User: How does a small protein grip a greasy strand that has exposed backbone along its edge and lysines at one end? That is the problem posed by a DUF2808 domain-containing protein from an unclassified Synechocystis.

The target sequence is: MKKILIASLIASFLPMGFINSSAFGYDIKSGALPSYARVKNSTHYFTVNVPKMGLSSLTIQIPKGVKINGEVKVDNQYNQPINGNFSIKNNQVIIDFLSPVSDSDTLIISLKSVRTTGFSENWIYRIYGTMAKLNETIPLGSRQVQTYD

The starting 68-residue minibinder is: SSIWDGIYYVEVVLEEDGKLEPWSGYLLTKKKGDKLIAVFILTNDPDDMTSKEYEDAFKEAQKIALSQ

Folding the sequences together gives this model.
């Protein structure tokens, strides 16, 4: 049987000007997404599951040593394009969807013409989404892209 | 605009009737003066949650935080 628990607690900061308790703000795992990122022809791919409240935008934090020189494309699981405006600024890809994206969709994000610097096997993208119904930004998980021979 | 300073995804294991059960959801944090208000929204069945249930839970969490 499904259960929902809402619980709160209140903690006071010490007047000494340092923070010893950081029990809150702990990000264990985001989005419950079984995503696997791929590389094909300098394109990095990964999937994003849409949260129950939908998405109005995505923000993708680009890892150090990665530069995206091409377009950003979003398709659903049926390979149908999802319309939006994208920009790359401050090491982030920002995707503003023209219409709210439903939780019935799985998004396939394609970052085109990606260049990686140095010798590294693992590139970690961090993904955040702004929920359409509440205008709150939540973490949607990390995606690890492996480059190899 | 959000009242929350941070929203985090969390997974926990809770004991009910001698059984360990996985729960998942969100931790919502807000600073108020010298206090940190933390509200958890958790479910044992995230796949069965509806948009309305999440919306109501976030609204209740906001009500709790603003009452502090």

Expert: It has to satisfy backbone hydrogen bonds, cover nonpolar side chains and accommodate charges all at once. Every structure and binding outcome here is computed by a model, not measured. Each round mutates the reference, the best binder so far, and is compared with it.

User: The first round pairs Glu16→Asp with Ala38→Leu. Glu16, in the binder's first strand, forms a salt bridge with target Lys3. Ala38, in its fourth, touches target Leu9 and shares a backbone hydrogen bond with it.

Expert: The pair ranks higher and becomes the reference. Both positions keep their partners. Leucine may cover the greasy strand better while aspartate preserves the charge pairing, but their contributions can't be separated.

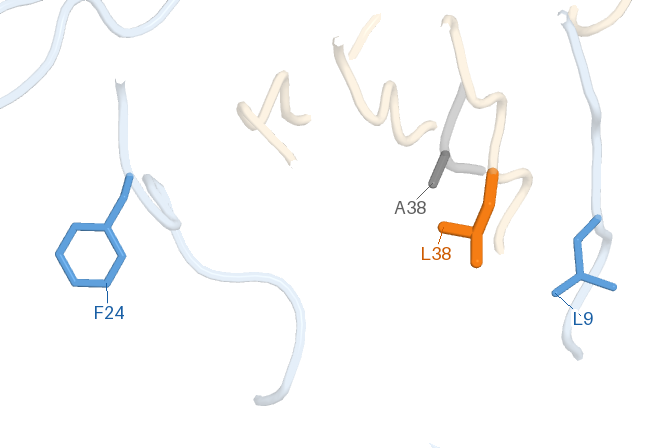
Ala38→Leu beside target Leu9 and Phe24, with the old side chain gray, the new one orange and target residues blue. Throughout, dashed lines are the polar contacts of just the one model drawn; some don't hold up in repeat predictions, and the text doesn't count them.

User: What about Asp16→Asn, at that salt bridge to target Lys3?

Expert: It ranks lower, so Asp16 stays. Asparagine hydrogen-bonds to the lysine but cannot form a salt bridge, and binder Asn44 stops resting against that lysine. Since the two side chains are similar in size, charge is probably what matters.

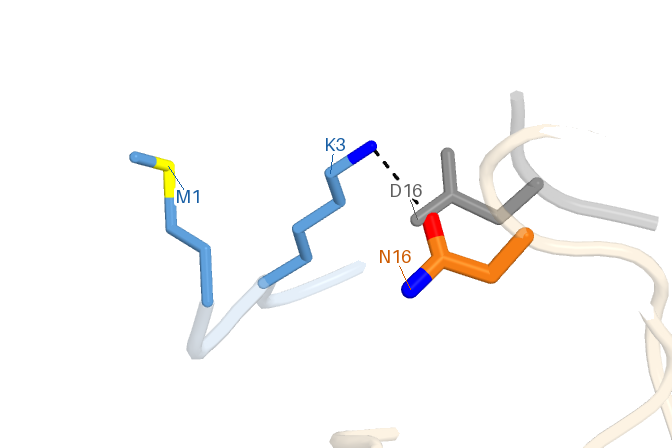
Asp16→Asn with target Met1 and Lys3.

User: Next come Leu27→Phe and Glu55→Ile. Leu27, in the third strand, has no consistent target contact here, while Glu55, in the helix, lies against target Met53.

Expert: This variant ranks far lower and is dropped. The model cannot place it confidently on the target, so there are no contacts to interpret, and either mutation could be responsible.

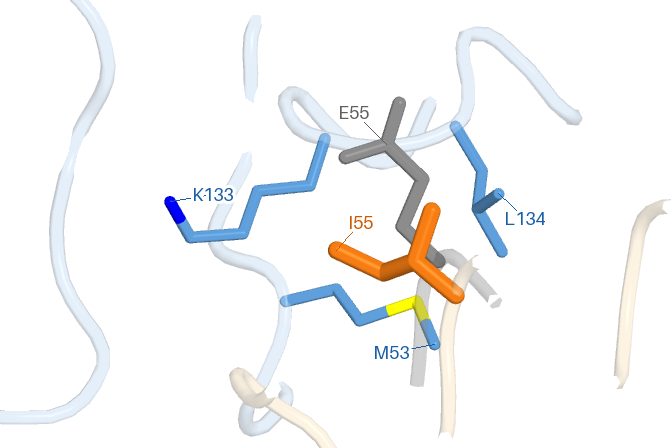
Glu55→Ile with target Met53, Lys133 and Leu134.

User: And Tyr9→Leu with Trp23→Phe? Tyr9, in the first strand, grazes target Phe24, Tyr26 and Pro139. Trp23, in the second, covers target Lys3, Ile4 and Leu5.

Expert: Together they rank lower, leaving the reference unchanged. Leu9 gains a backbone hydrogen bond to target Ala23 and a contact with Ile138, but Phe23 no longer reaches target Ile4. Shrinking two aromatic side chains may cost more than those gains repay.

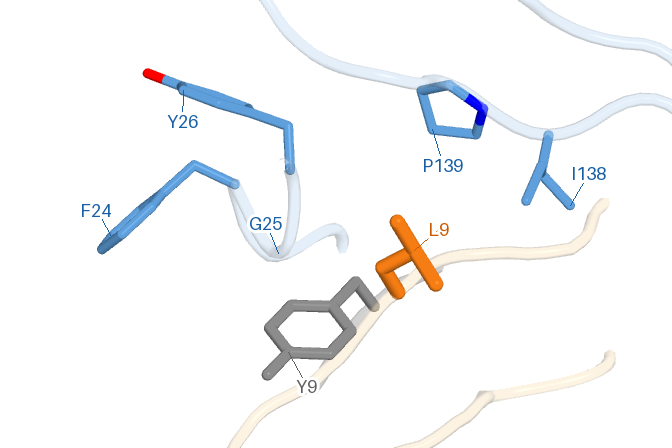
Tyr9→Leu with target Phe24, Tyr26, Ile138 and Pro139.

User: Take Lys35→Arg and Leu36→Phe, both in the fourth strand. Lys35 leans on target Ile10, and Leu36 has only a backbone hydrogen bond to target Ala11.

Expert: The result ranks higher, and both mutations carry forward. Arg35 keeps its contact and adds a hydrogen bond to target Ser12, while Phe36 spreads across target Ser12, Phe13 and Leu14. Binder Tyr9 also pairs its backbone with target Asn20, and binder Val10 meets target Phe18. A broad ring plausibly suits this largely nonpolar loop, though arginine may share the credit.

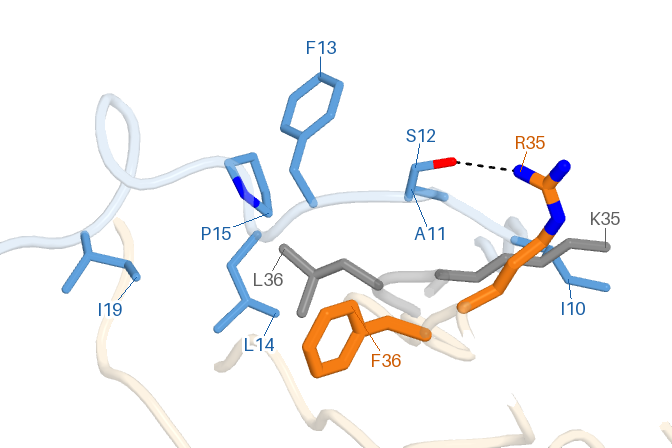
Leu36→Phe and Lys35→Arg with target Ile10 through Pro15, and Ile19.

User: What happens with Ile7→Leu and Phe36→Tyr? Ile7, in the first strand, touches target Glu136 and Ile138, and Phe36 covers target Ser12 to Leu14.

Expert: They rank far lower and are discarded. Leu7 trades target Glu136 for Met131, Tyr36 loses target Ser12, and binder Met49 and Tyr54 release target Lys52. The hydroxyl may be awkward in a greasy spot, or the strand may prefer beta-branched isoleucine.

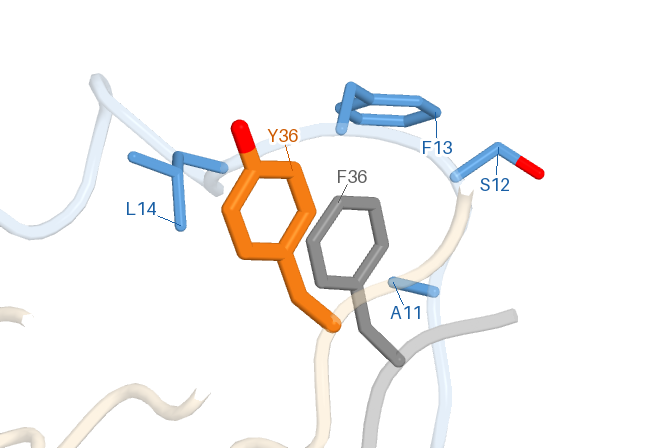
Phe36→Tyr with target Ala11, Ser12, Phe13 and Leu14.

User: Consider Tyr8→Met with Leu42→Gly. Tyr8, in the first strand, rests on target Ile19. Leu42, in the fourth, meets target Leu5 through both side chain and backbone.

Expert: That ranks lower, so the reference holds. Met8 reaches target Phe18 as well as Ile19, but Gly42 retains only the backbone bond, and binder Tyr9 loses target Asn20. Glycine removes nonpolar surface and tends to loosen strands, which could contribute.

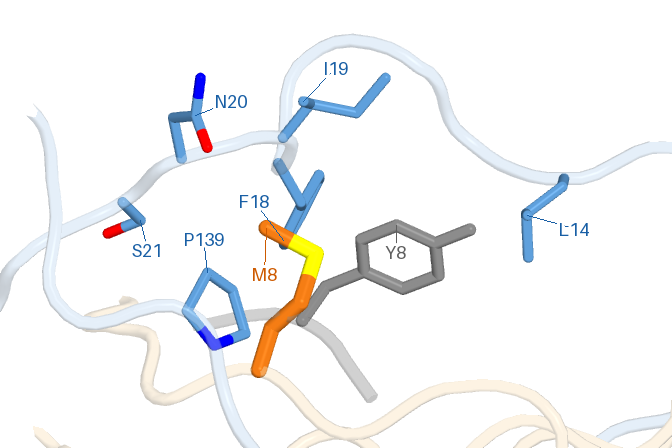
Tyr8→Met with target Phe18, Ile19 and Asn20.

User: How does Tyr8→Thr fare alone, at that contact with target Ile19?

Expert: It also ranks lower and isn't kept. Threonine hardly reaches the isoleucine, and binder Tyr9 lets go of target Asn20 and Phe24. The Asn20 pairing disappears with both replacements at position 8, suggesting that the ring helps hold this target loop alongside the strand.

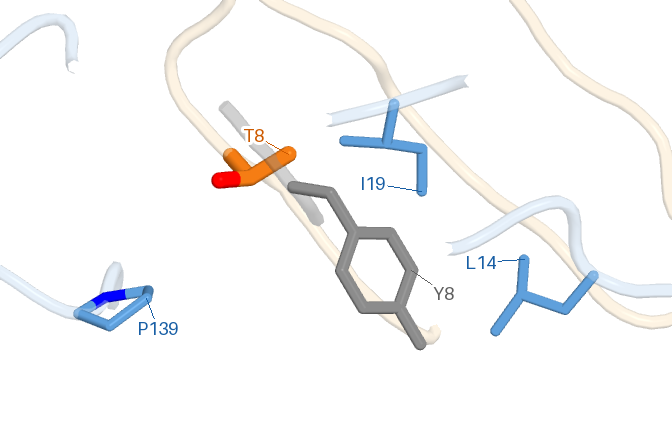
Tyr8→Thr with target Leu14, Ile19 and Pro139.

User: Now Tyr26→Phe and Leu38→Asn. Tyr26, in the third strand, just brushes target Ile138. Leu38 sits against target Leu9, Ala11 and Pro15.

Expert: The combination ranks far lower and is set aside. Phe26 touches target Met53, Met131 and Ile138, while Asn38 adds a hydrogen bond to the backbone of target Leu9 but loses Ala11. Burying an amide among nonpolar groups may be costly despite that bond, although the missing tyrosine hydroxyl could matter too.

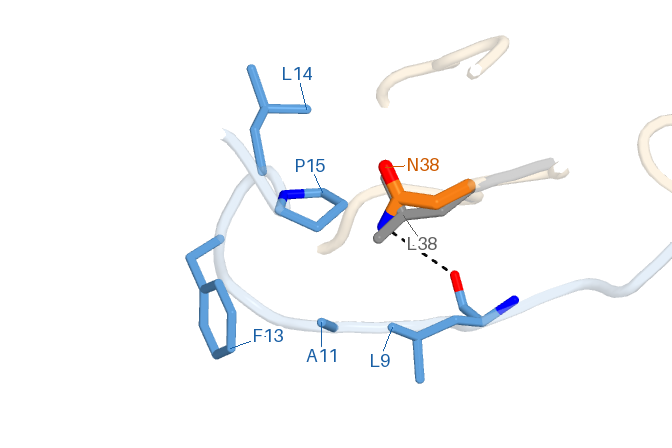
Leu38→Asn with target Leu9, Ala11 and Pro15.

User: What of Ser2→Asp with Leu38→Met? Ser2, near the binder's tip, hydrogen-bonds to target Glu136, and Leu38 has the same three partners.

Expert: This one ranks far lower, with no reliable bound structure, and goes no further. Aspartate might repel the target glutamate, or flexible methionine might fit less snugly, but no contacts are available to check either idea.

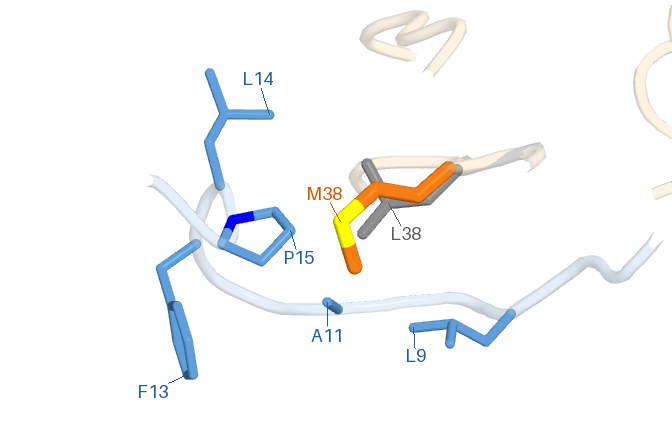
Leu38→Met, with the variant laid onto the earlier design's pose, near target Leu9, Ala11 and Pro15.

User: Suppose Asp17→Gln accompanies Phe36→Val. Asp17, in a loop, forms a salt bridge with target Lys3, and Phe36 lies over target Ser12 to Leu14.

Expert: The variant ranks lower, and both original residues stay. Gln17 makes no lasting contact, and Val36 keeps just the backbone bond to target Ala11. Binder Tyr8 and Tyr9 also lose target Ile19 and Asn20, respectively. Losing the charge, the ring or both could explain it.

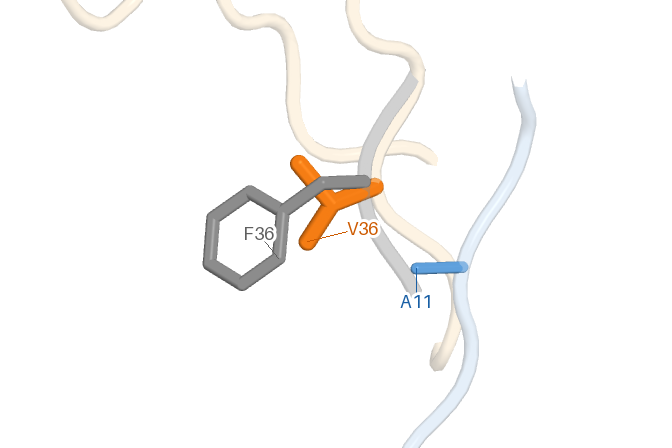
Phe36→Val, with the old binder laid onto the new pose, beside target Ala11.

User: And Tyr9→Leu with Phe36→Leu? Tyr9 now pairs its backbone with target Asn20 and touches Ala23 and Phe24, while Phe36 still covers target Ser12 to Leu14.

Expert: Far lower is where these rank, so neither is adopted. Leu9 contacts target Phe24 and Ile138 but loses the backbone bond, and Leu36 holds only its bond to target Ala11. Binder Val10 and Glu11 lose target Phe18 as well. Nonpolar character alone seems insufficient to keep this stretch of target in place.

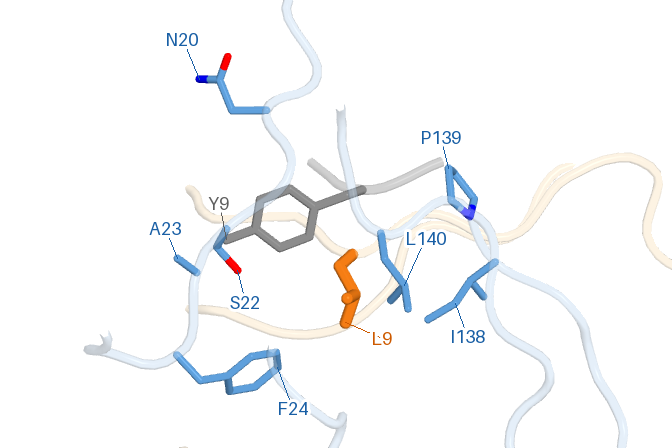
Tyr9→Leu with target Asn20, Ala23, Phe24 and Ile138.

User: Next are Asp47→His and Glu55→Asp. The backbone of Asp47, in the loop before the helix, hydrogen-bonds to target Lys52. Glu55 only skims target Met53 and Lys133.

Expert: They rank far lower, and the reference stands. No trustworthy complex emerges, so contacts don't explain the drop. Histidine removes a negative charge near a target lysine, and aspartate is less suited to helices than glutamate, but both explanations are conjecture.

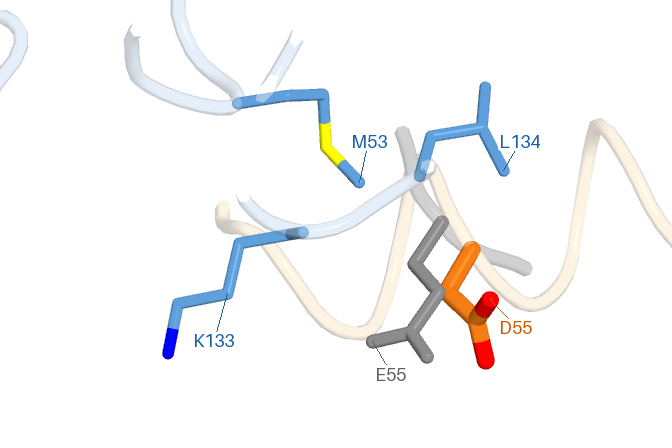
Glu55→Asp with target Met53, Lys133 and Leu134.

User: How about Phe36→Asp with Asp48→Asn? Phe36 covers target Ser12 to Leu14. Asp48, in the loop, holds target Lys2 by a salt bridge, close contact and a backbone hydrogen bond.

Expert: This pair ranks far lower and is rejected. Each position is left with only its backbone bond, and binder Tyr9 and Val10 lose target Asn20 and Phe18. The likely trouble is a charge added beside nonpolar residues while another is removed from beside a lysine.

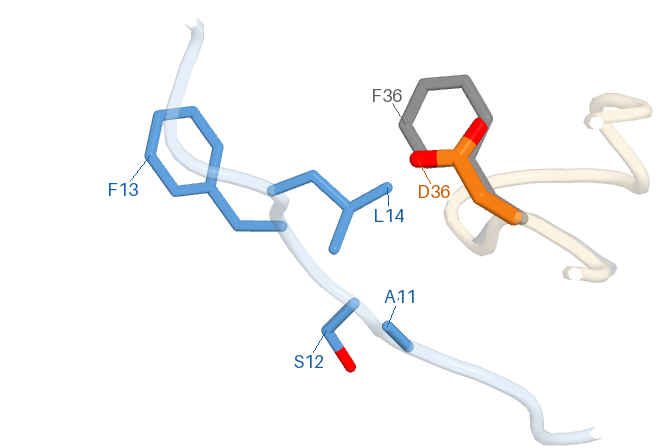
Phe36→Asp with target Ala11, Ser12, Phe13 and Leu14.

User: Then there are Leu27→Tyr and Glu55→Asn. Leu27 now touches target Pro15, and Glu55 still lies at the fringe of target Met53 and Lys133.

Expert: Their ranking is far lower, so the reference is unchanged. Tyr27 hydrogen-bonds to the backbone of target Pro15 and touches Phe18 and Ile19, while Asn55 meets target Leu134. However, binder Glu11 loses its bonds to target Phe18 and Asn20. Tyrosine may displace that loop, or asparagine may weaken the helix.

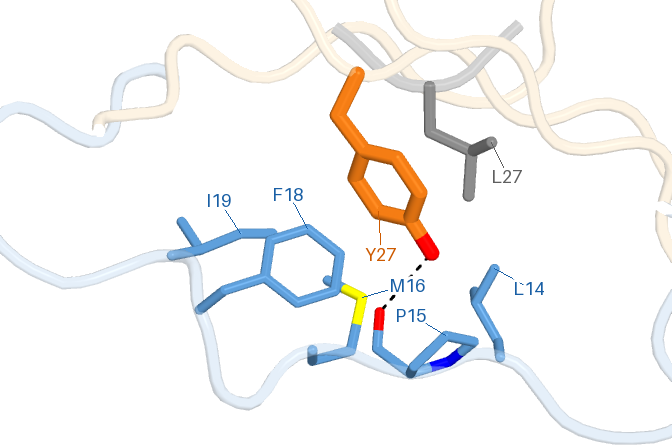
Leu27→Tyr with target Pro15, Phe18 and Ile19.

User: What does Phe58→Thr do? That ring projects from the helix onto target Met53, Met131 and Leu134.

Expert: By itself it ranks far lower, and Phe58 remains. Threonine only grazes target Leu134 and Glu136, and binder Met49 and Tyr54 lose target Lys52. This patch apparently needs a large nonpolar side chain, and threonine is also a poor helix former.

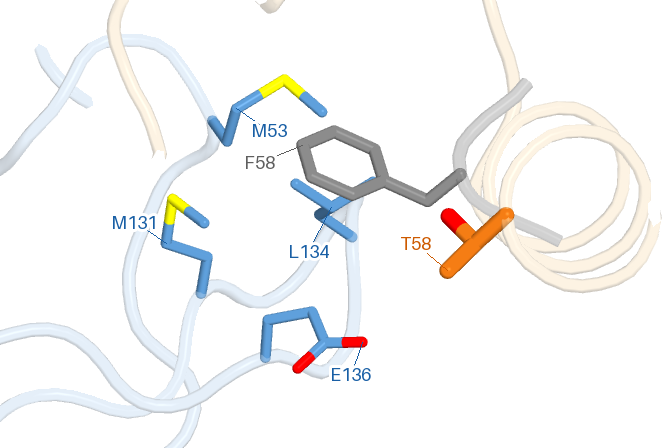
Phe58→Thr with target Met53, Met131, Leu134 and Glu136.

User: Take Asp48→Glu with Met49→Glu. Asp48 has its salt bridge and backbone bond to target Lys2. Met49 touches target Lys2 and Ile4, and its backbone bonds to target Lys52.

Expert: The two glutamates rank far lower and aren't retained. Glu48 still touches target Lys2 but loses both polar links, and Glu49 scarcely reaches it. Extra negative charge doesn't appear to substitute for aspartate's geometry and methionine's nonpolar surface.

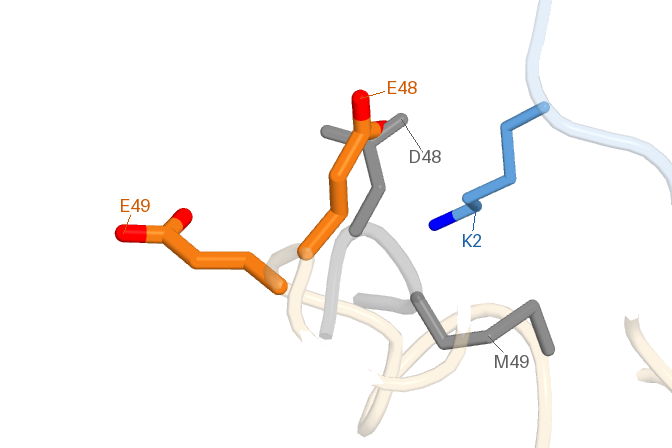
Met49→Glu and Asp48→Glu, with the old binder laid onto the new pose, beside target Lys2.

User: And Phe36→Asp with Ser51→Asp? Phe36 lies across target Ser12 to Leu14, and Ser51, early in the helix, touches target Lys133.

Expert: Again the variant ranks far lower and is dropped, this time without a dependable binding arrangement. Both variants carrying Asp36 fall steeply, which casts suspicion on that charge without clearing Asp51.

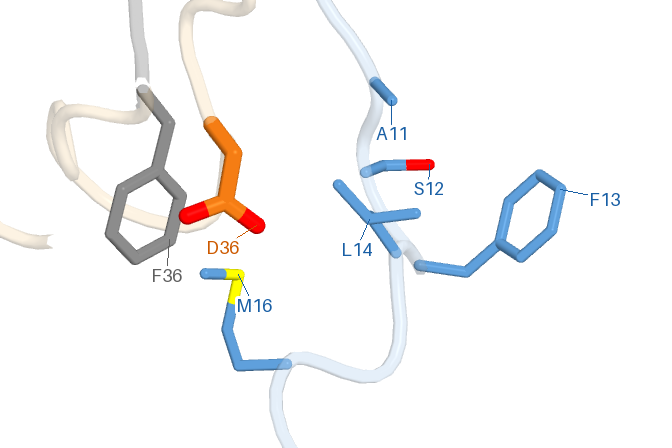
Phe36→Asp with target Ala11 through Leu14, and Met16.

User: What about Leu27→Phe alone, where the leucine touches target Pro15?

Expert: It ranks higher and becomes the reference. Phe27 keeps target Pro15 and adds Phe18, while binder Tyr8 gains target Met16 and Pro139. The ring probably fills out this nonpolar cluster. That points toward Glu55→Ile as the problem in the earlier pairing, although the reference has changed since then.

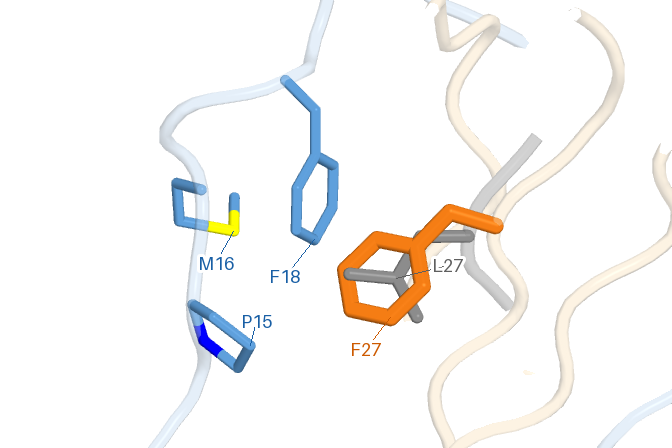
Leu27→Phe with target Pro15, Met16 and Phe18.

User: Which design comes out best overall?

Expert: The one carrying Glu16→Asp, Leu27→Phe, Lys35→Arg, Leu36→Phe and Ala38→Leu. It ranks far higher than the start, and its predicted interface is confident.

Its sequence is: SSIWDGIYYVEVVLEDDGKLEPWSGYFLTKKKGDRFILVFILTNDPDDMTSKEYEDAFKEAQKIALSQ

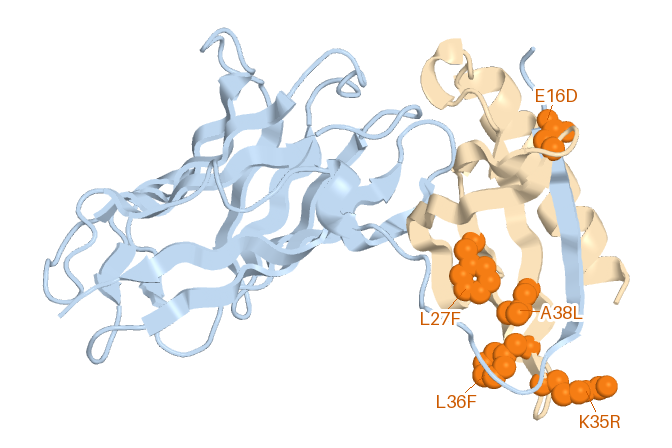
The whole final complex, with the target pale blue, the binder pale orange and side chains that differ from the start as orange spheres.

User: So what does this target want from a binder?

Expert: The predictions favor backbone pairing surrounded by nonpolar side chains. Binder positions 36, 38, 40, 42 and 44 pair with the target from Ala11 back to Lys3, while positions 9 and 11 pair with target Asn20 and Phe18.

Single mutations give the clearest preferences: phenylalanine at binder 27 against target Pro15 and Phe18, tyrosine at 8 against target Ile19, phenylalanine at 58 against target Met53 and Leu134, and a negative charge at 16 facing target Lys3. Paired mutations, less decisively, support Tyr9, Arg35, Phe36, Leu38 and Leu42 in the binder's strands, with Asp48 and Met49 around target Lys2.

The predictions disfavor shrinking those aromatic residues, placing polar or charged groups at 36, 38 or 49, and neutralizing the acids that face the target's lysines. Binder Glu55 is also worth keeping despite its modest contacts, since every variant replacing it ranks far lower, though always with a second mutation.